Target, a putative Se/S carrier protein-like domain-containing protein from Bacillota (possibly a single domain of it): MEEYGLTTFKSTQFALQGESILKEEKIIFKTIPTPREVSQSCGLALLFGIDDIEEVKNLIEEKRLNIDGLYKYTKENHRAKAEKIL

Starting binder, a 126-residue nanobody: QVQLQESGGGLVQAGGSLRLSCAASGSTDNIIIMGWYRQAPGKEREFVAGIRVGGRAKYADSVKGRFTISRDNAKNTVYLQMNSLKPEDTAVYYCAVLVRNPRAYVFGGYTETIYWGQGTQVTVSS

This is the structural model for those sequences.
């Protein structure tokens, strides 16, 4: 079972800004197409480790990330699940 | 391995100011948080202030408004400006840094290590 944090965005511009912020904060991430398990509003999402969820929440509260949603994203047995946190 | 060199402690009158510095050397690329703890005689070590690589700072309630933490990422140095010092601020102050290293072959996984300085005495006389 693989567990991750996932942020979605309303625009590509917000996603690119998010990449810059996570890099500056030394949070390891991947940019991926928004998974089908999440309501589709923008095509790019940032995937990061489960242990960084609380720090990403802090960045959202500080308005340094402009997100559409924050999720716990799990993968098991070729299936994936997204649980909305914000 | 991270080595920490603290400076700036000493004796000061109540109401006075001190500035603590802590320079990190060695394997510093993955220092995520730099900060300060303190320990008064007979008490447990307590958090004072911390600052993340991106600049977000946190303070213990007892020092808010009086102490200011800052860091220079290029120098791997953290500073604690202590104003309006009180006798209850008397303690040994320890620099601390949190290092996060990515685990090999595990996306998003980290190994965390805390390194501590030797401590510097701050004494505030009434």
């Amino acid at each position: 079972m693989e567990e991750y944090g996932l942020t979605t965005f309303k625009s590509t511009q917000f996603a690119l800004q998010g990449e810059s912020i996570l890099k500056e904060e030394k949070i390891i991430f991947k940019t991926i197409p928004t998974p089908r398990e999440v309501s589709q509003s923008c095509g790019l999402a940032l995937l990061f480790g489960i242990d960084d969820i609380e720090e990403v929440k802090n960045l959202i509260e500080e308005k340094r990330l402009n997100i559409d949603g924050l999720y716990k994203y799990t993968k098991e047995n070729h299936r994936a699940k997204a649980e909305k946190i914000l | 391995q991270v080595q920490l060199q603290e400076s700036g402690g000493g004796l000061v009158q109540a109401g006075g100011s001190l500035r603590l510095s802590c320079a990190a050397s060695g394997s510093t690329d993955n220092i995520i948080i730099m900060g300060w703890y303190r320990q008064a005689p007979g008490k447990e070590r307590e958090f004072v202030a911390g600052i993340r690589v991106g600049g977000r700072a946190k303070y213990a309630d007892s020092v808010k408004g009086r102490f200011t933490i800052s860091r220079d990422n290029a120098k791997n140095t953290v500073y604690l400006q202590m104003n309006s010092l009180k006798p209850e601020d008397t303690a040994v102050y320890y620099c601390a840094v949190l290092v996060r290293n990515p685990r090999a072959y595990v996306f998003g996984g980290y190994t965390e290590t805390i390194y501590w300085g030797q401590g510097t005495q701050v004494t505030v006389s009434s």

The site combined an acidic helical surface (E24, E25, D51, D52, E55, E62), a loop running from K26 to F29, and the strand residues Y4, K30, L47 and F48. The binder's CDR1 met K26, CDR2 faced the glutamates, and CDR3 stretched from D52 across I28 to the strands.

All structures and effects on binding came from evaluating computer models of the interface, and none was measured. Numbering is sequential along each chain and follows no antibody scheme. Mutations were always in the binder, and each step was compared with the parent sequence, the best design up to that point.

## Step 1: CDR2 and CDR3

R52→N, G54→N, F107→D and G108→L were made together. Binder R52 had formed salt bridges with target E25 and E55, and F107 had rested against Y4, I28, F29, K30, L47 and F48. G54 had only grazed E25 and R64, and G108 had grazed G49.

The variant was predicted to bind far more weakly and could not be placed reliably on the target. Losing the arginine's charge and putting a carboxylate on a largely nonpolar patch were both plausible causes.

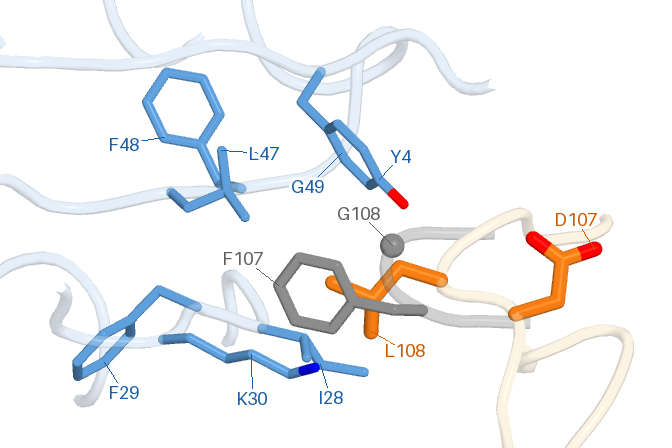
F107→D and G108→L laid onto the parent's pose near target Y4, I28, F29, L47 and F48, with old side chains gray, new ones orange and target residues blue. Here and below, any dashes link polar atoms that lie close in one sampled model; only those that persist from model to model count as bonds in the text.

## Step 2: position 108

G108→S added a small polar side chain where the glycine had just brushed target G49.

This was expected to hurt, and the model gave no dependable pose. A hydroxyl may have been poorly suited to the nonpolar surface nearby, or the loop may have lost useful flexibility.

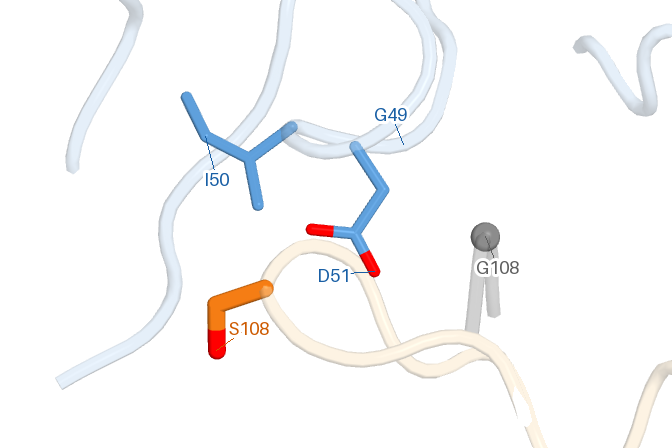
G108→S laid onto the parent's pose beside target G49, I50 and D51.

## Step 3: positions 53 and 110

V53→L and Y110→W enlarged two contact residues. V53 had lain against target E25 and K26, while Y110 had packed on I28 and D52 and hydrogen-bonded to D52 and the I28 backbone.

The pair was computed to be strongly unfavorable, with no trustworthy binding mode. Tryptophan is bulkier than tyrosine and lacks its hydroxyl, so it may have disrupted those hydrogen bonds, though the leucine could also have contributed.

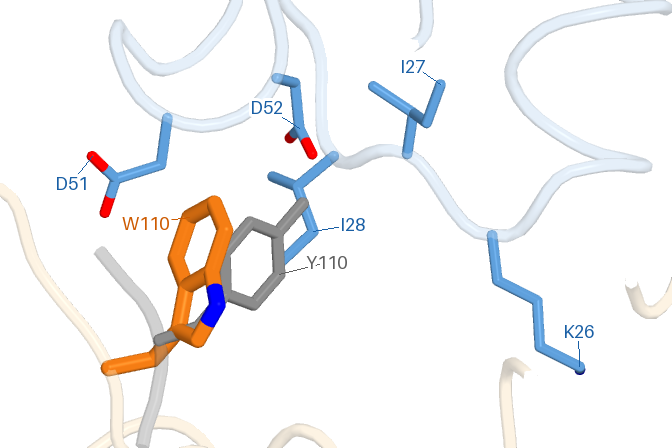
Y110→W laid onto the parent's pose near target I28, D51 and D52.

## Step 4: CDR1 and CDR2

This step combined D29→Q, G54→Y and R56→I. D29 had been in slight contact with target K26, and G54 with E25 and R64. R56 had formed salt bridges with E55 and E62 and leaned on N58.

Much weaker binding was predicted, and the pose became uncertain. Isoleucine could not pair with the glutamates, and a tyrosine might have crowded the space around the glycine.

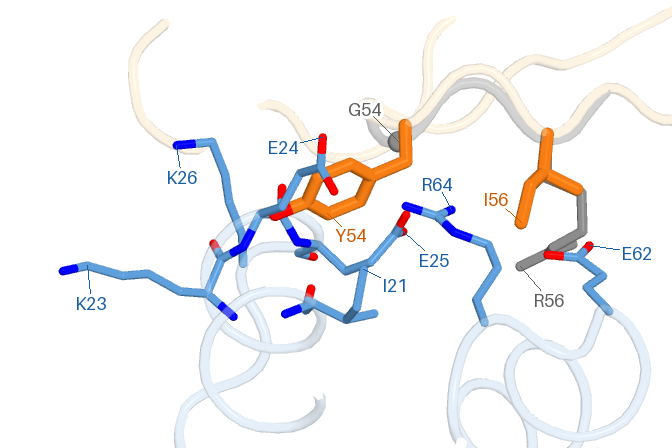
R56→I and G54→Y laid onto the parent's pose near target E24, E25, E62 and R64.

## Step 5: position 52

R52→T shortened the binder residue that had bridged target E25 and E55 and hydrogen-bonded to the E25 backbone.

The mutation was computed to be unfavorable, and no convincing pose remained. As it was made alone, it gave direct support for the arginine: threonine probably lacked both the reach and the charge to engage the glutamates.

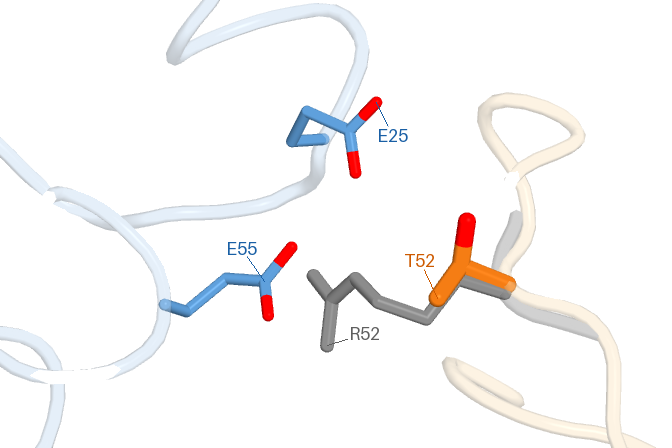
R52→T laid onto the parent's pose between target E25 and E55.

## Step 6: positions 101 and 109

N101→T and G109→R altered two CDR3 residues, neither of which had touched the target consistently.

Together they were expected to help, and the variant became the parent sequence. R109 formed a salt bridge with target D51, while T101 made no lasting contact. The new charge pair was the likelier explanation, although the two mutations were not separated.

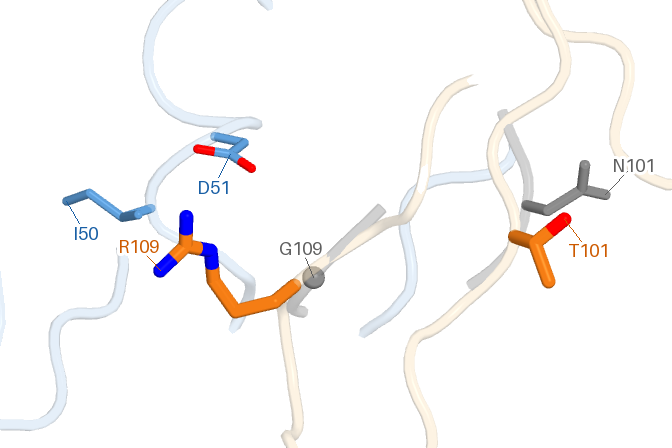
G109→R and N101→T, with target I50 and D51.

## Step 7: position 53

V53→R put a long, charged side chain where valine had packed against target E25 and K26.

The variant was predicted to bind more tightly and was carried forward. R53 hydrogen-bonded to the backbone of E24 and still packed on K26. That bond may have outweighed two apparent costs: the arginine sat near the positive charge of K26, and binder R52 lost its salt bridge to E25.

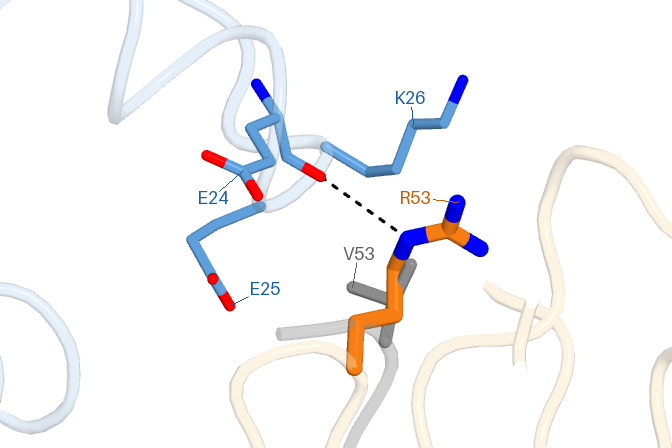
V53→R beside target E24, E25 and K26.

## Step 8: all three CDRs

The mutations were I32→K, R56→Y, P102→V and R109→K. I32 had packed on target K26 and P102 on I28, while R56 had paired with E55 and E62, and R109 with D51.

The set was expected to hurt badly, and the model could not settle on a pose. Tyrosine removed the charge facing the glutamates, and K32 may have been repelled by target K26.

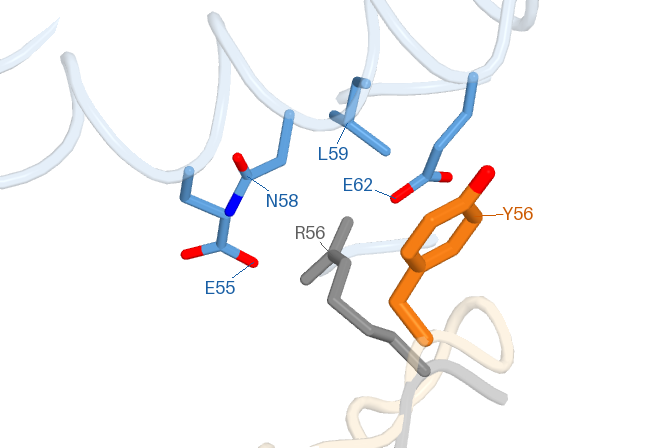
R56→Y near target E55, N58, L59 and E62.

## Step 9: positions 100, 104 and 108

R100→K, A104→P and G108→L all fell in CDR3. R100 had formed a salt bridge with target D52, A104 had made no persistent contact, and G108 had skimmed G49.

Binding was predicted to be weaker, so the parent sequence stayed. K100 kept the salt bridge and P104 remained free of the target. L108 settled against Y4, I28, F29, L47 and F48, while binder F107 lost I28, F29 and F48. The leucine thus largely took over its neighbor's surface, an exchange that did not by itself explain the decline.

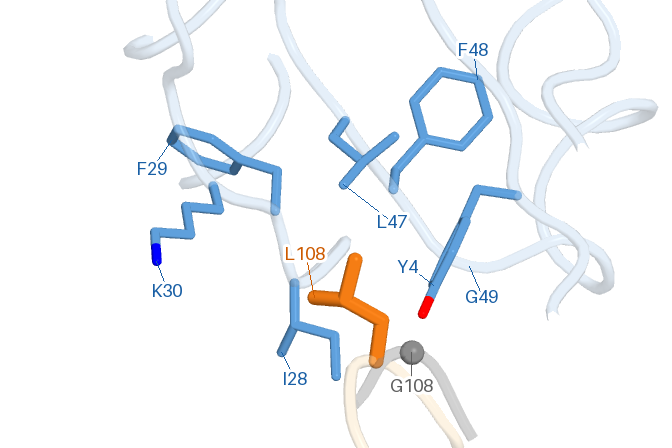
G108→L among target Y4, I28, F29, L47 and F48.

## Step 10: CDR1 through CDR3

D29→S, I32→V, R56→P and F107→Y came as a group. D29 and I32 had sat by target K26, the former only loosely. R56 had bridged E55 and E62, and F107 had covered the patch around Y4, F29 and F48.

This was computed to be highly unfavorable, leaving no reliable pose. Proline removed a positive charge and constrained the CDR2 backbone, and the tyrosine hydroxyl may have fitted the nonpolar patch poorly.

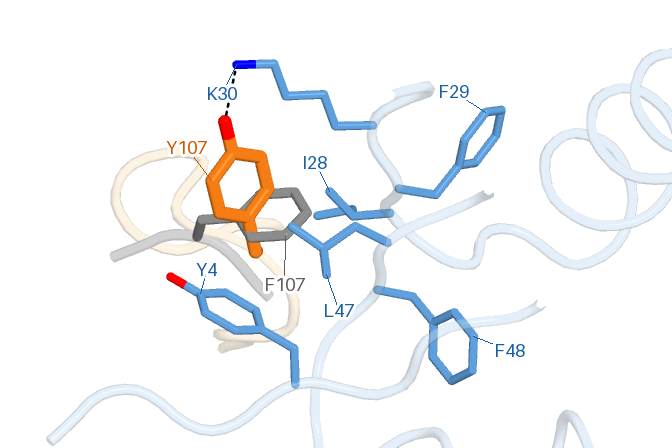
F107→Y near target Y4, I28, F29, K30, L47 and F48.

## Step 11: along CDR3

R103→S, A104→P, G108→L and T113→I were introduced together. Of the old residues, only G108 had any regular contact, a light one with target G49.

The combination was computed to be favorable and became the parent sequence. L108 again packed on Y4, I28, F29, L47 and F48, and binder F107 gave up I28 and F29. R53 no longer lay close to the charge of K26, and S103, P104 and I113 made no stable contacts.

Because A104→P and G108→L had also appeared in step 9, the different outcome pointed to their companions. Retaining R100, or adding S103 and I113, may have helped the loop accommodate the leucine.

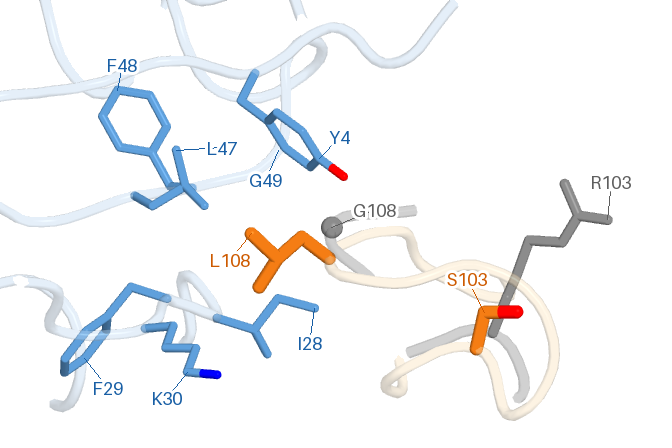
G108→L and R103→S, with target Y4, I28, F29, L47 and F48.

## Step 12: positions 53 and 107 to 109

This step made R53→N, F107→L, L108→S and R109→Y. R53 had hydrogen-bonded to the target's E24 backbone, F107 had packed on Y4 and K30, L108 had filled the neighboring nonpolar patch, and R109 had paired with D51.

A large loss of binding was predicted, and the pose was no longer well defined. Shrinking both hydrophobic side chains while removing two positive charges probably weakened several parts of the interface at once.

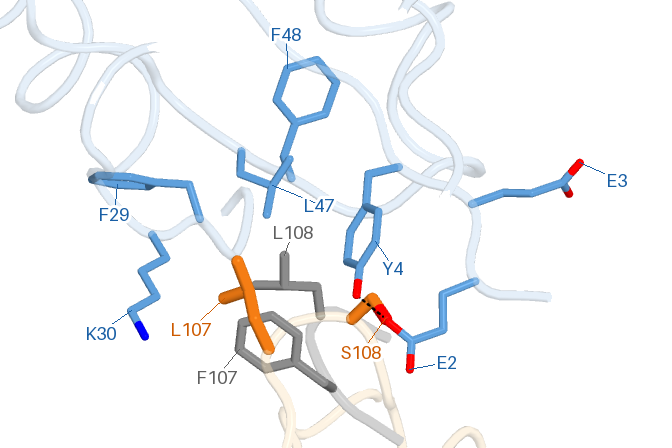
L108→S and F107→L near target Y4, F29, K30, L47 and F48.

## Step 13: positions 108 and 109

L108→F enlarged the residue lying on target Y4, I28, F29, L47 and F48, and R109→G removed the side chain paired with D51.

The pair was expected to hurt. F108 kept the leucine's contacts and added K30 and G49, but G109 merely brushed I28. The broader packing may have failed to compensate for the lost salt bridge, or the ring itself may have fitted less well.

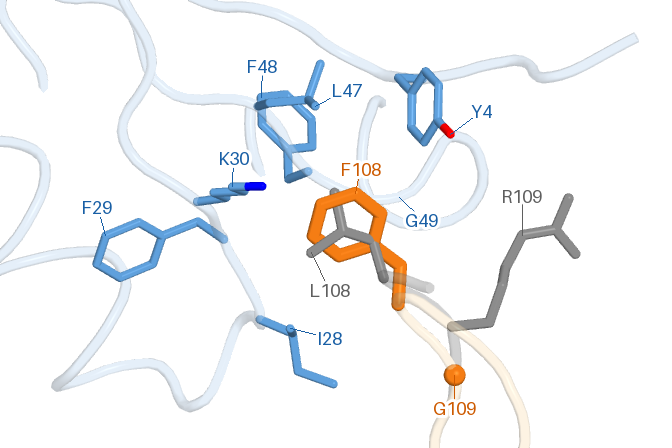
L108→F and R109→G, with target Y4, I28, F29, K30, L47, F48 and G49.

## Step 14: three arginines and a proline

R56→K, R100→Y, P102→T and R109→K were combined. R56 had paired with target E55 and E62, R100 with D52, and R109 with D51, while P102 had rested on I28.

The variant was predicted to bind much more weakly and had no credible pose. Lysine retains the charge but offers fewer hydrogen bonds than arginine, which may have mattered, as may the loss of charge at 100 and of proline's rigidity.

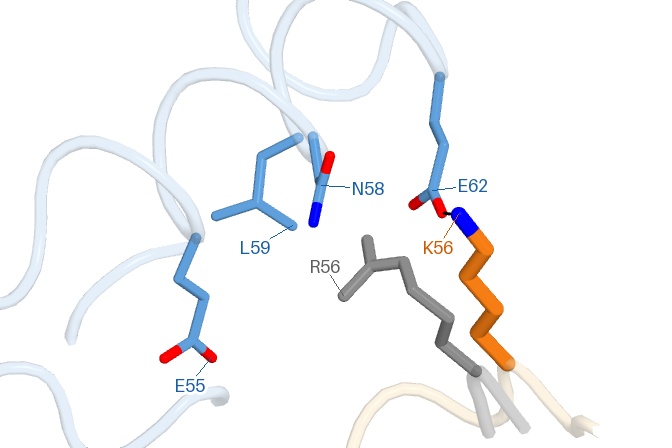
R56→K near target E55, N58, L59 and E62.

## Step 15: positions 52, 56, 107 and 109

The mutations were R52→P, R56→H, F107→V and R109→W. In this parent sequence, binder R52 again bridged target E25 and E55. R56 had paired with E55 and E62, R109 with D51, and F107 had lain on Y4 and K30.

They were computed to be very unfavorable, and the binder's placement became unreliable. Stripping so much positive charge from a binder facing acidic helices was the most likely cause.

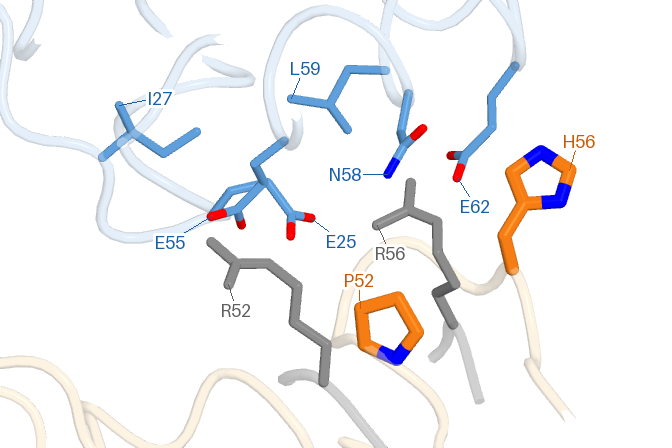
R56→H and R52→P near target E25, E55, N58 and E62.

## Step 16: positions 53 and 108

R53→Y replaced the residue bonded to the target's E24 backbone, and L108→G removed the side chain on the patch around F29 and F48.

These were expected to hurt considerably. Y53 packed on K26 without the hydrogen bond, and G108 only skimmed G49, I50 and D51. Binder F107 regained I28, F29 and L47, but apparently could not make up for the combined losses.

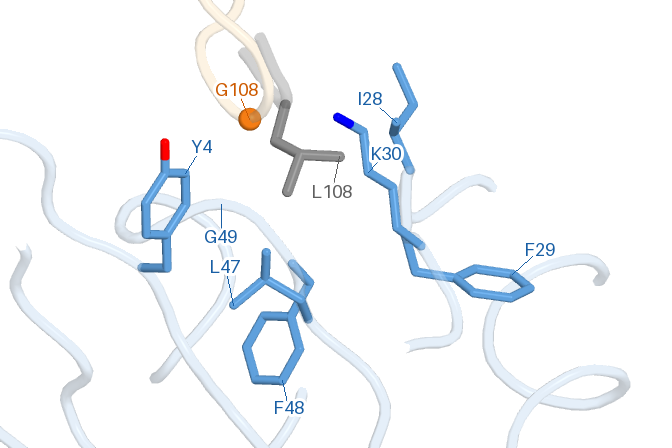
L108→G beside target Y4, I28, F29, L47, F48 and G49.

## Step 17: positions 53, 100 and 106

R53→V restored the starting residue, alongside R100→K and V106→R. R53 had bonded to the target's E24 backbone and packed on E25 and K26, R100 had paired with D52, and V106 had no consistent contact.

Tighter binding was predicted, and all three mutations were carried forward. V53 packed on E25 and K26, K100 hardly reached D52, and R106 found no steady partner. These contacts did not explain the gain. R106 may have added a general attraction to the acidic target or influenced the loop's shape.

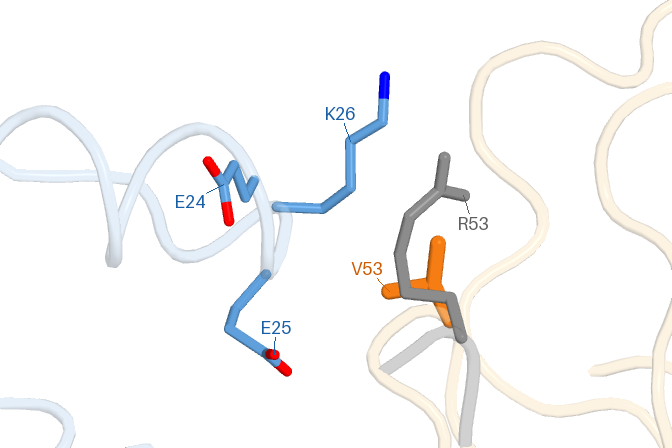
R53→V beside target E24, E25 and K26.

## Step 18: positions 52, 56, 108 and 110

R52→E, R56→N, L108→V and Y110→W were made together. The arginines had engaged target E25, E55 and E62, L108 had occupied the nonpolar patch, and Y110 had hydrogen-bonded to I28 and D52.

The prediction was for far weaker binding, without a dependable pose. Binder E52 would probably have been repelled by the glutamates that the arginine had paired with, although any of the mutations could have contributed.

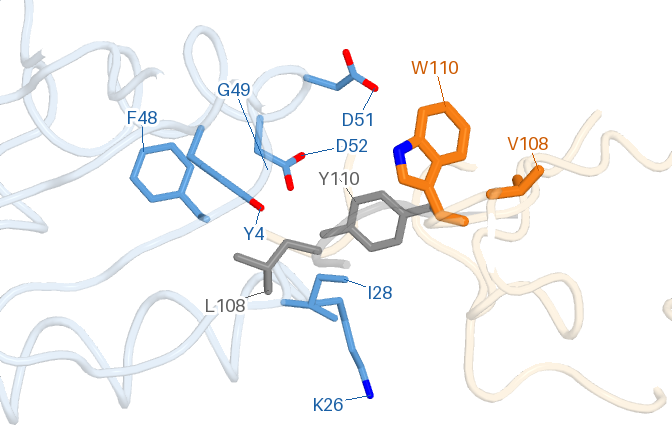
L108→V and Y110→W laid onto the parent's pose near target Y4, I28, F48 and D52.

## Step 19: positions 29, 52, 107 and 108

This step combined D29→A, R52→L, F107→Y and L108→I. D29 had by now formed a backbone hydrogen bond with target K26, and R52 had bridged E25 and E55. F107 and L108 had shared the surface around Y4.

The set was expected to hurt severely, and no clear pose emerged. Leucine could not replace the arginine's salt bridges, and the subtler mutations at 107 and 108 could not be judged separately.

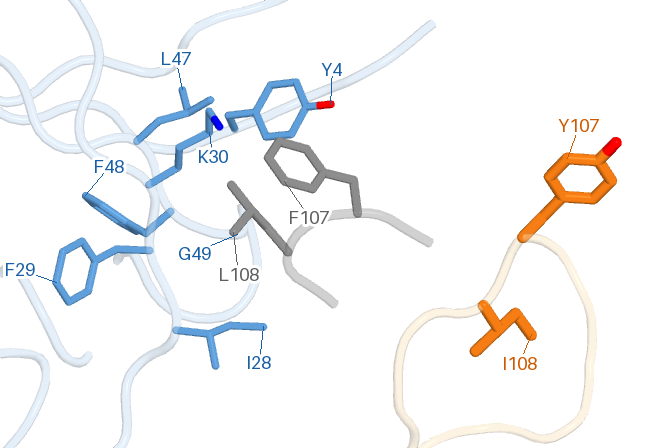
L108→I and F107→Y laid onto the parent's pose near target Y4, F29, K30, L47 and F48.

## The resulting design and what the predictions favored

The best design came from step 17: QVQLQESGGGLVQAGGSLRLSCAASGSTDNIIIMGWYRQAPGKEREFVAGIRVGGRAKYADSVKGRFTISRDNAKNTVYLQMNSLKPEDTAVYYCAVLVKTPSPYRFLRYTEIIYWGQGTQVTVSS

It carried R100→K, N101→T, R103→S, A104→P, V106→R, G108→L, G109→R and T113→I, all in CDR3. It was predicted to bind far more tightly than the starting binder, and its interface was modelled with confidence.

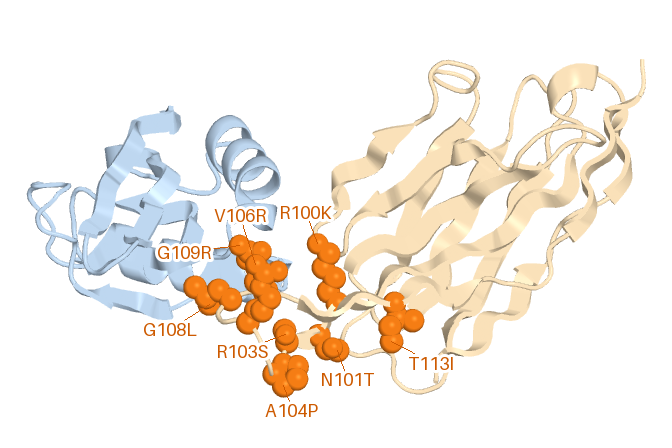
The whole final complex, with the target pale blue, the binder pale orange and side chains that differ from the start as orange spheres.

The predictions favored long, positive side chains facing the target's glutamates: binder R52 for E25 and E55, and R56 for E55 and E62. The evidence was most direct for R52, since R56 was only ever replaced alongside other residues. Arginine at 109 was also associated with better predicted binding, although its salt bridge to D51 was not among the final design's steady contacts.

The target's nonpolar patch was best served in the models by a hydrophobic pair, L108 on Y4, I28, F29, L47 and F48, with F107 beside it on Y4 and K30. The leucine's benefit depended on the rest of CDR3. Around the target's loop, the favored design kept binder I32 and D29 at K26, P102 on I28, and Y110 hydrogen-bonded to I28 and D52. Position 53 accepted valine or arginine, depending on context.

The predictions argued against neutral or acidic residues at 52 and 56, serine or aspartate on the nonpolar patch, and tryptophan at 110, though most of these were tested only in combination. They favored preserving the CDR2 arginines and the aromatic contacts while varying the CDR3 residues around them.